# Designing a minibinder for a Pseudomonas syringae LexA family protein

The target is a LexA family protein from the Pseudomonas syringae group, possibly a single domain of it.

Target sequence: GFFYRYEISDYDSKGPAFWLEVKGDSMTAPTGVSVPEGMMILVDTEADVQPGKLVIAKLPASNEATFKKLVEDGGVRYLKPLNPAYRMIECGADCRIIGVAVRMTGRL

Starting minibinder: MSVFERILKAAEKAEEPKPAAPVLVLVEGSSVMVDIEKLTAKSGKTYKAFIIIERDPNGEEIIVYGAQDENGNFFYFKSLPDQ

Backbone model:
Amino acid sequence: GFFYRYEISDYDSKGPAFWLEVKGDSMTAPTGVSVPEGMMILVDTEADVQPGKLVIAKLPASNEATFKKLVEDGGVRYLKPLNPAYRMIECGADCRIIGVAVRMTGRL
Amino acid sequence: MSVFERILKAAEKAEEPKPAAPVLVLVEGSSVMVDIEKLTAKSGKTYKAFIIIERDPNGEEIIVYGAQDENGNFFYFKSLPDQ
């Protein structure tokens, strides 16, 4: 199981934290920040949530966790994939931010 | 005894904290639930006890129990001995 893998970091977490291994390519970007499949992200469950951060959010209908960039436009929050082939998802009142991705690491 | 109190008891008995967190695999259709409770042990030390549950699309479930002490050290458990 995944519980037996540990990754170290220099990050002083605000609250309980865990690493998630990224699956899929929705956060694979052609330019700028890109988090490809197989990278691990450190999620801090008590980090400050602000537009511009990469977050893990719980989708209301499915309880599905999704890894996206939190953005705000016109007072409305969205979950934006870094891969332009995917569409933004509105993050309304029933959208819950589980935590902020604060580090990433991977093996080559 | 509550799950969080069982976690606190396990953290107090742990031999060595881990400087790193476990790796969970986020898959399409997974759900992740995090529940956190701040507790004070009889020793006076405070902990953030937490439960992380990941359920993949096939219904397989991974449960991680853990605690973070006042110094930021982590303790992780696959199972809790007392029920």

All the structures and outcomes here are computer predictions, and none has been checked in an experiment.

1. With P19G and V25E in place, predicted binding rose above that of the starting design. In the binder's first strand, V25 had rested against the target's K23. The glutamate added a salt bridge to that lysine and reached the target's F3, while loop position 19 stayed at the fringe of the interface. Charge pairing is a plausible explanation, though glycine's flexibility may also have helped. This design became the current lead.

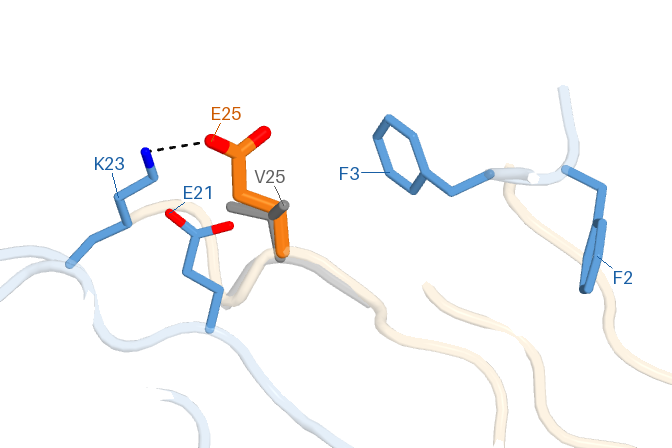
V25E near the target's F2, F3, E21 and K23, with the old side chain in gray, the new one in orange and target residues in blue. In every panel, a dashed line is a polar contact in that particular model; the description keeps to bonds found in a majority of the models.

2. The complex with the F50M and F74Y variant was predicted to be weaker than the lead's. Both phenylalanines, in the third and fifth strands, had lain against the target's P16. The methionine kept that contact and reached F18, and the tyrosine hydrogen-bonded to the target's S13 and G15 backbone. These gains leave the decline unexplained, and both changes were dropped.

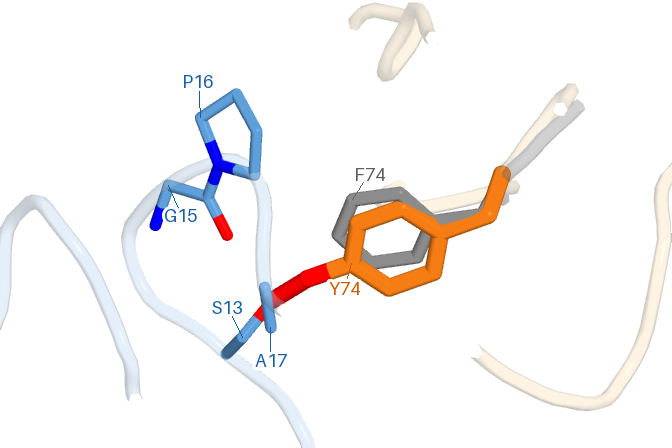
F74Y beside the target's S13, G15, P16 and A17.

3. The A21P and Q68I variant was expected to bind far more weakly than the lead. The first-strand proline kept alanine's backbone hydrogen bond with the target's E7 and added contacts with A17, F18 and L42. In the fourth strand, isoleucine could not reproduce glutamine's hydrogen bond to the target's S13 backbone. That loss, or strain from proline in a strand, may have been responsible.

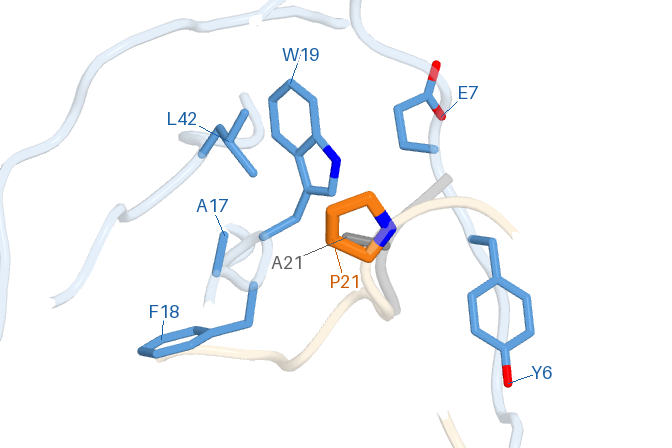
A21P among the target's Y6, E7, A17, F18, W19 and L42.

4. Once S30N and V34T were introduced, the modelled binder became much weaker. Loop residue S30 had shared a backbone hydrogen bond with the target's A65, which asparagine only grazed. In the second strand, threonine kept valine's contact with the target's F18 but lost T45. A loosened loop and a hydroxyl in a nonpolar spot are both possible causes.

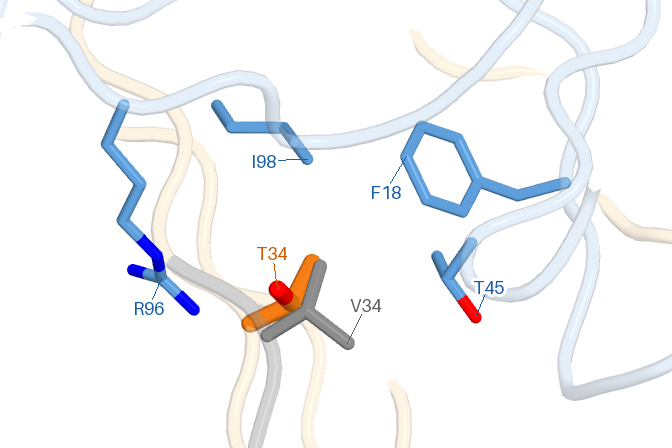
V34T with the target's F18, T45, R96 and I98.

5. P22N and L24P probably left the binder holding the target far less tightly, and no reliable bound arrangement emerged. Both original residues had paired with the target's strand through backbone hydrogen bonds, P22 with W19 and L24 with W19 and E21. Proline has no backbone NH to donate, so at position 24 it may have broken that pairing, although P22N could also have contributed.

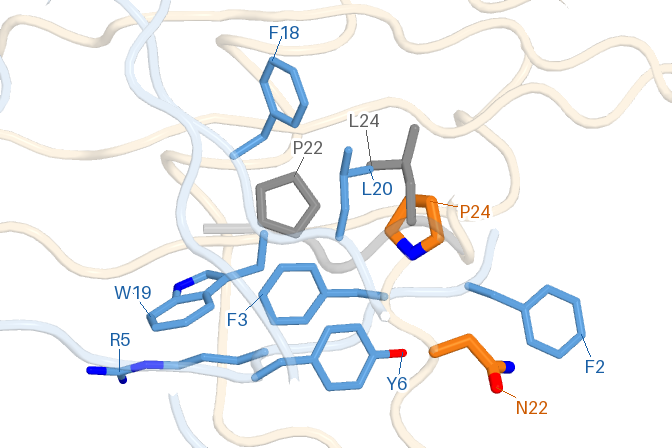
L24P and P22N near the target's R5, Y6, F18, W19 and L20.

6. With G19Q and I36T, predicted binding fell. Glutamine, like glycine, only brushed the target's I8 and S9. At position 36 in the second strand, isoleucine had sat against the target's P16, whereas the smaller, polar threonine hardly reached it. Losing that nonpolar cover is one likely cause.

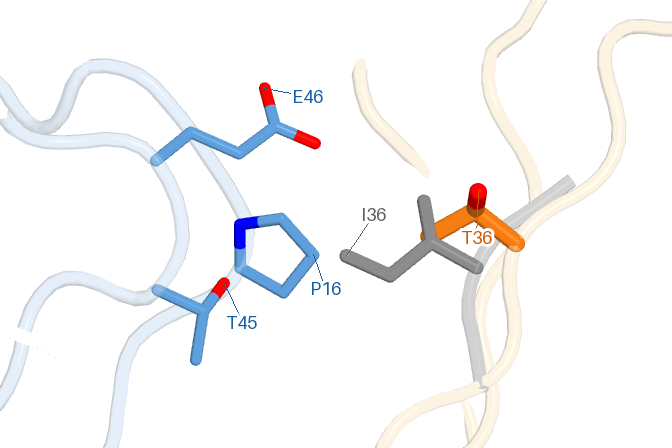
I36T near the target's P16, T45 and E46.

7. The A21W and P22D variant was predicted to form a far weaker complex, and it could not be placed on the target with confidence. A21 and P22 had made backbone hydrogen bonds with the target's E7 and W19, and the proline had leaned on Y6. A bulky tryptophan may not fit this closely paired stretch, and aspartate is a poor substitute for a nonpolar ring.

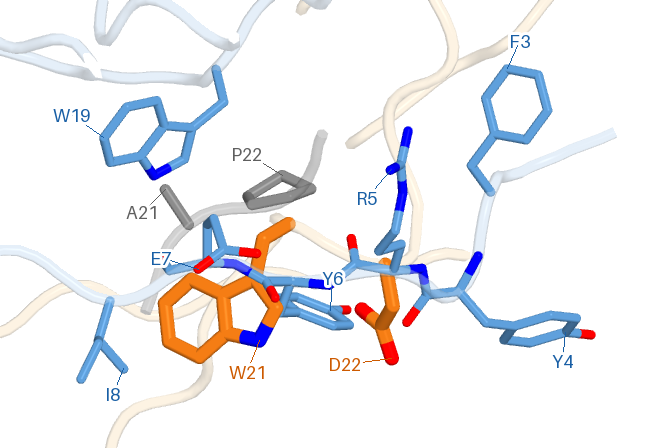
A21W and P22D laid onto the earlier design's pose, near the target's Y6, E7, I8 and W19.

8. The V32I and M33D variant was expected to bind far more strongly than the lead. In the second strand, isoleucine kept valine's contacts with the target's F18 and A65 and extended to L20. Next door, methionine had scarcely met the target's K58, but aspartate formed a salt bridge with it. Fuller hydrophobic packing and the charge pair could each have helped. This became the current lead.

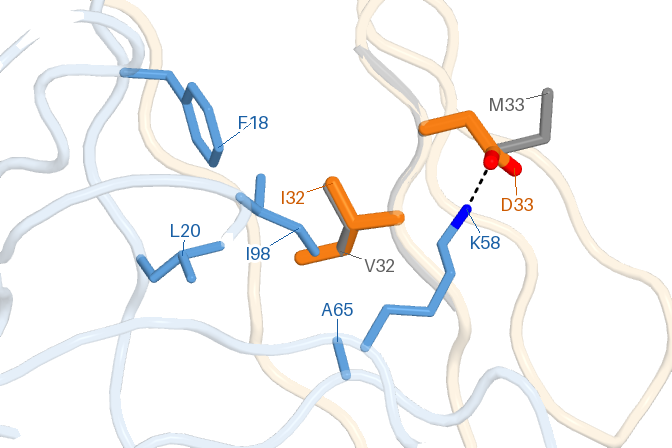
V32I and M33D with the target's F18, L20, K58 and A65.

9. Once V27E and F74L went in, the binder was predicted to hold more tightly. Loop position 27 stayed only loosely near the target's K23, with no salt bridge. Leucine at 74 gave up phenylalanine's close fit against the target's S13, G15 and P16, while the binder's L26 gained contact with A65. These contacts do not clearly account for the improvement. Both changes were carried into the new lead.

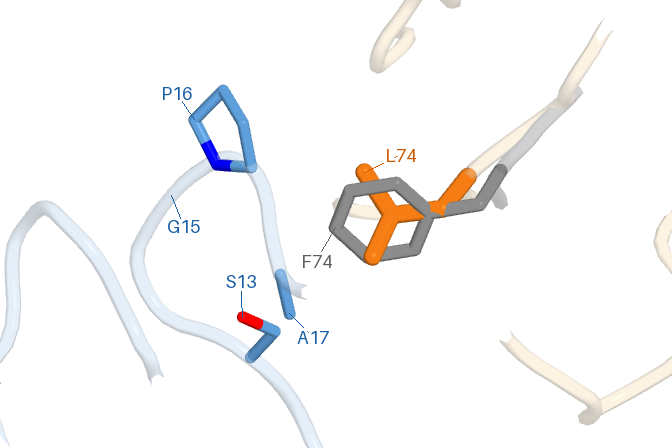
F74L beside the target's S13, G15, P16 and A17.

10. L26S and I36P probably made binding much weaker. Loop residue L26 had nestled against the target's L20 and A65. Serine touched K23 instead, and the backbone hydrogen bonds from binder positions 24 and 26 to the target's E21 disappeared. Proline at 36 lost hold of the target's P16. Removing hydrophobic anchors at separate sites may explain the size of the drop.

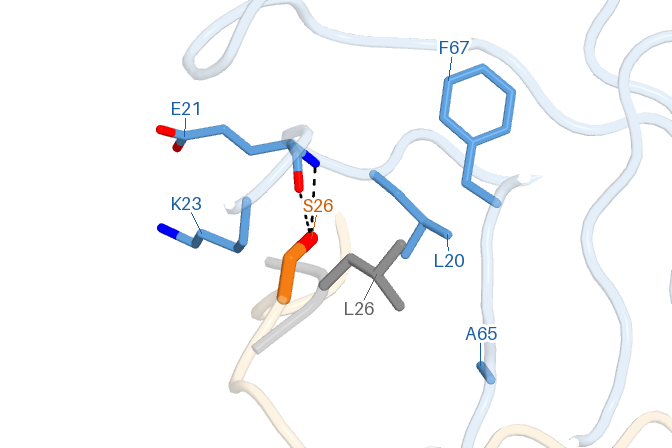
L26S among the target's L20, E21, K23, A65 and F67.

11. With L24M and I36F in place, modelled binding declined. Methionine preserved the backbone pairing and added contacts with the target's F18 and L20. Phenylalanine, however, left the target's P16, and the binder's K48 lost its hydrogen bond to the target's K14 backbone. Every replacement of I36 so far had come in a weaker design, suggesting that its shape mattered, though none was tested alone.

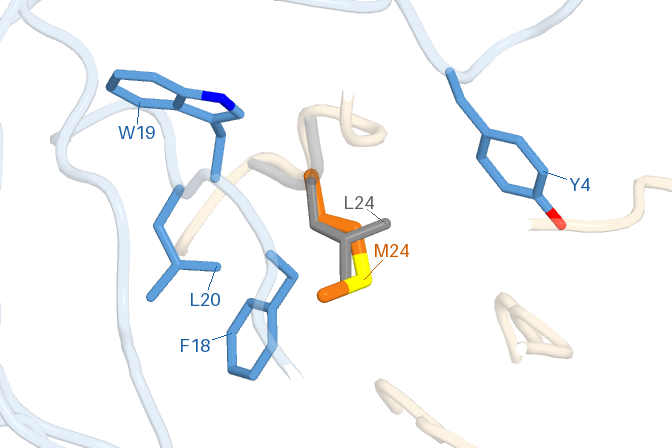
L24M with the target's Y4, F18, W19 and L20.

12. The complex with the L24F and I62R variant was predicted to be about as tight as the lead's. Phenylalanine kept the backbone bonds to the target's W19 and E21 and touched F18. In the fourth strand, arginine lost isoleucine's contact with the target's F2, while the binder's E25 gained a salt bridge with R5 and its I63 a backbone hydrogen bond to Y4. Gains and losses may have cancelled, and the lead stayed.

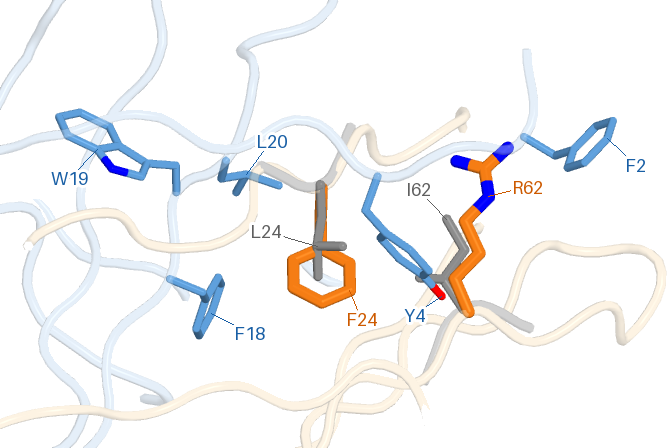
L24F and I62R near the target's F2, Y4, F18, W19 and L20.

13. The A20S and L24F variant was expected to bind on par with the lead. In the first strand, serine kept alanine's contact with the target's I8 but lost Y6. Phenylalanine again met the target's F18 with the backbone pairing intact, suggesting that position 24 could take a larger hydrophobic side chain. Neither change was kept.

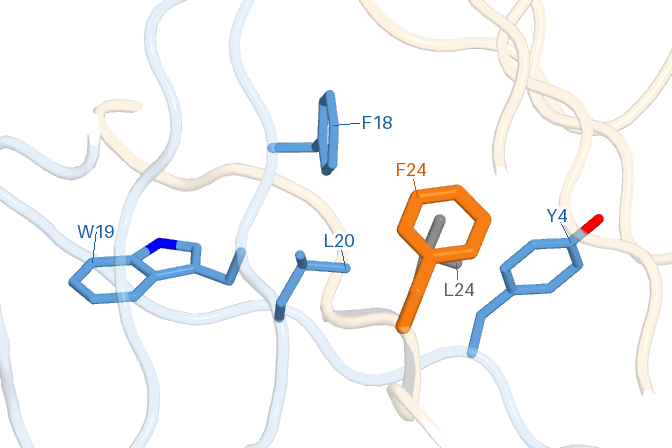
L24F with the target's Y4, F18, W19 and L20.

14. Once E27D and E60V were introduced, the modelled binder was neither noticeably tighter nor weaker. The shorter acid at 27 remained on the margin of the target's K23. In the fourth strand, valine dropped glutamate's contact with the target's F2, apparently at little cost.

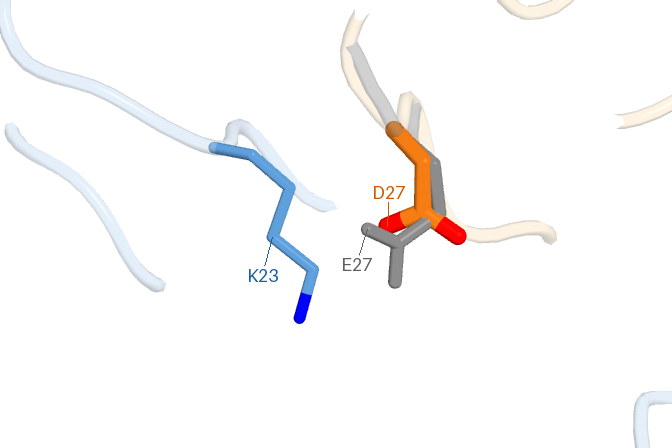
E27D near the target's K23.

15. G19E and I52T probably left the binder attached less tightly. In the current lead, G19 made a backbone hydrogen bond with the target's S9. Glutamate lost it, and the bond between the binder's P22 and the target's W19 went too. Threonine at 52, in the third strand, still touched the target's F18 but offered less nonpolar surface. Either frayed pairing or poorer packing could explain the result.

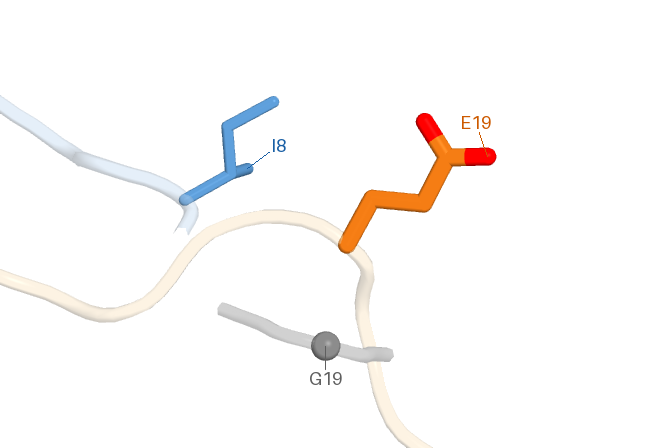
G19E near the target's I8.

16. With F50L and E60R, predicted binding fell sharply. Leucine still met the target's P16, but the binder's I32 lost contact with F18, and arginine at 60 made no lasting contact with the target. Because valine at 60 had also given up the target's F2 without apparent harm, suspicion falls on the missing aromatic ring at 50 or the new positive charge.

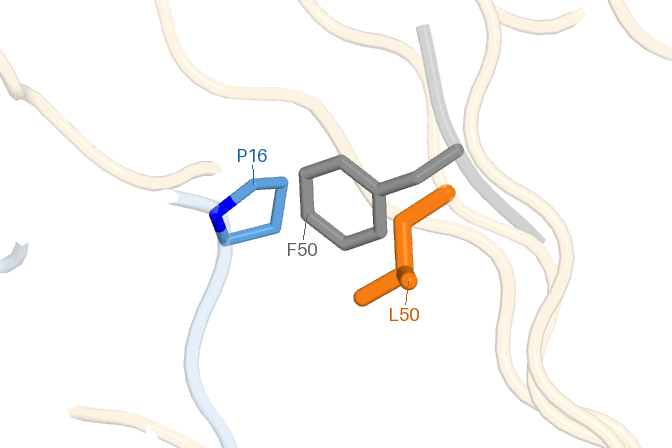
F50L against the target's P16.

17. The E27A and E61R variant was predicted to bind about as tightly as the lead. E27 had only skimmed the target's K23, as did alanine, and arginine at 61 in the fourth strand lost a faint contact with the target's F2. The acid at 27 therefore seemed dispensable.

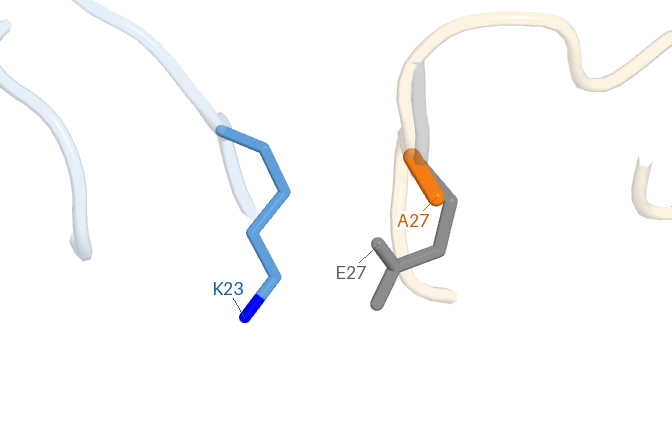
E27A near the target's K23.

18. The E28H and D33E variant was expected to match the lead's binding. In the loop, histidine replaced a glutamate lying near the target's E64 and hydrogen-bonded to that acid. The longer side chain at 33 lost the salt bridge with the target's K58. Either these effects offset each other or neither mattered much, and the lead was unchanged.

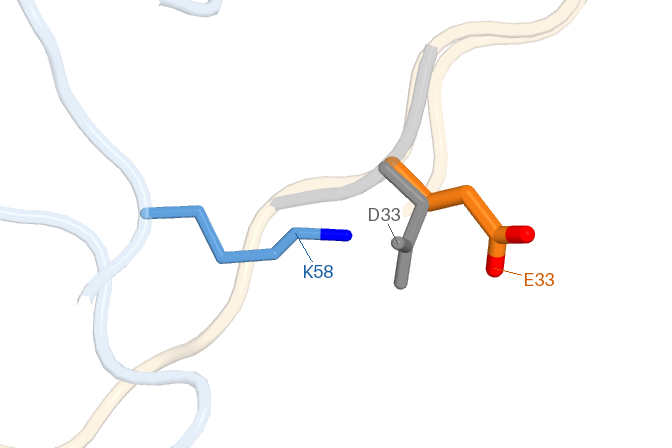
D33E near the target's K58.

19. Once E28L and I52V went in, the binder was predicted to be weaker. Leucine, like glutamate, made little contact with the target's E64. Valine still touched the target's F18, but the binder's G19 lost its bond to S9 and A20 its contact with I8. As with threonine earlier, a smaller side chain at 52 may have supported the interface less well, though E28L could share the blame.

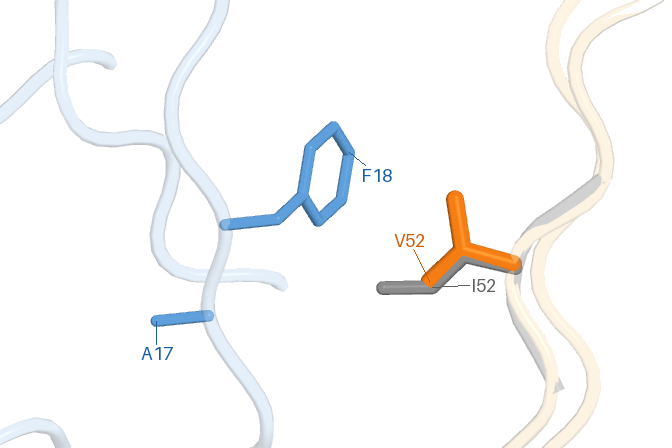
I52V beside the target's A17 and F18.

The best design overall was the ninth, carrying P19G, V25E, V27E, V32I, M33D and F74L. It was predicted to bind far better than the starting design, with a confidently modelled interface.

Final sequence: MSVFERILKAAEKAEEPKGAAPVLELEEGSSIDVDIEKLTAKSGKTYKAFIIIERDPNGEEIIVYGAQDENGNLFYFKSLPDQ

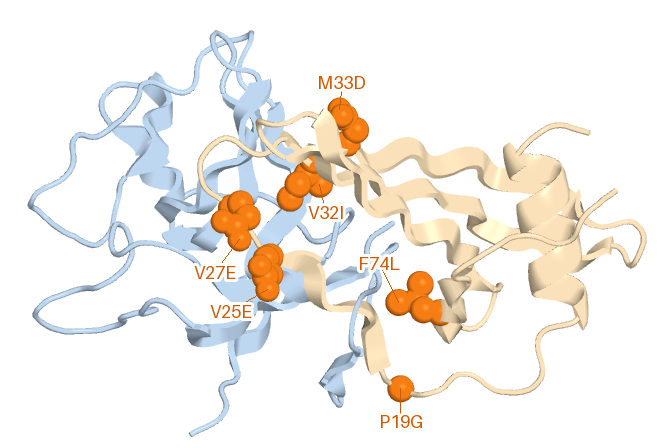
The final complex, with the target in pale blue, the binder in pale orange and side chains that differ from the start as orange spheres.

For this target, the predictions favor unbroken backbone pairing between binder positions 19 to 26 and the target's R5, E7, S9, W19 and E21, with the binder's S30 bonded to A65. That suggests keeping glycine at 19, alanine at 21, the existing proline at 22 and valine at 23. Position 24 appears to accept leucine or phenylalanine.

They also favor well-fitted hydrophobic side chains: the binder's L26, I32 and I52 over the patch formed by the target's F18, L20 and A65, its V34 by T45, and its I36 and F50 against P16. Around this core, the best design placed acids at 25 and 33 opposite the target's K23 and K58, paired K48 with the target's E46, and used Q68 to bond to the target's S13 backbone. Binder positions 27, 61 and 62 looked tolerant, and 74 did not need a ring.

The predictions disfavor new prolines in the contacting strands, a bulky residue at 21, and smaller or more polar replacements at the hydrophobic anchors. Since changes always came in pairs, each of these preferences is an inference, and extra contacts alone did not guarantee better predicted binding.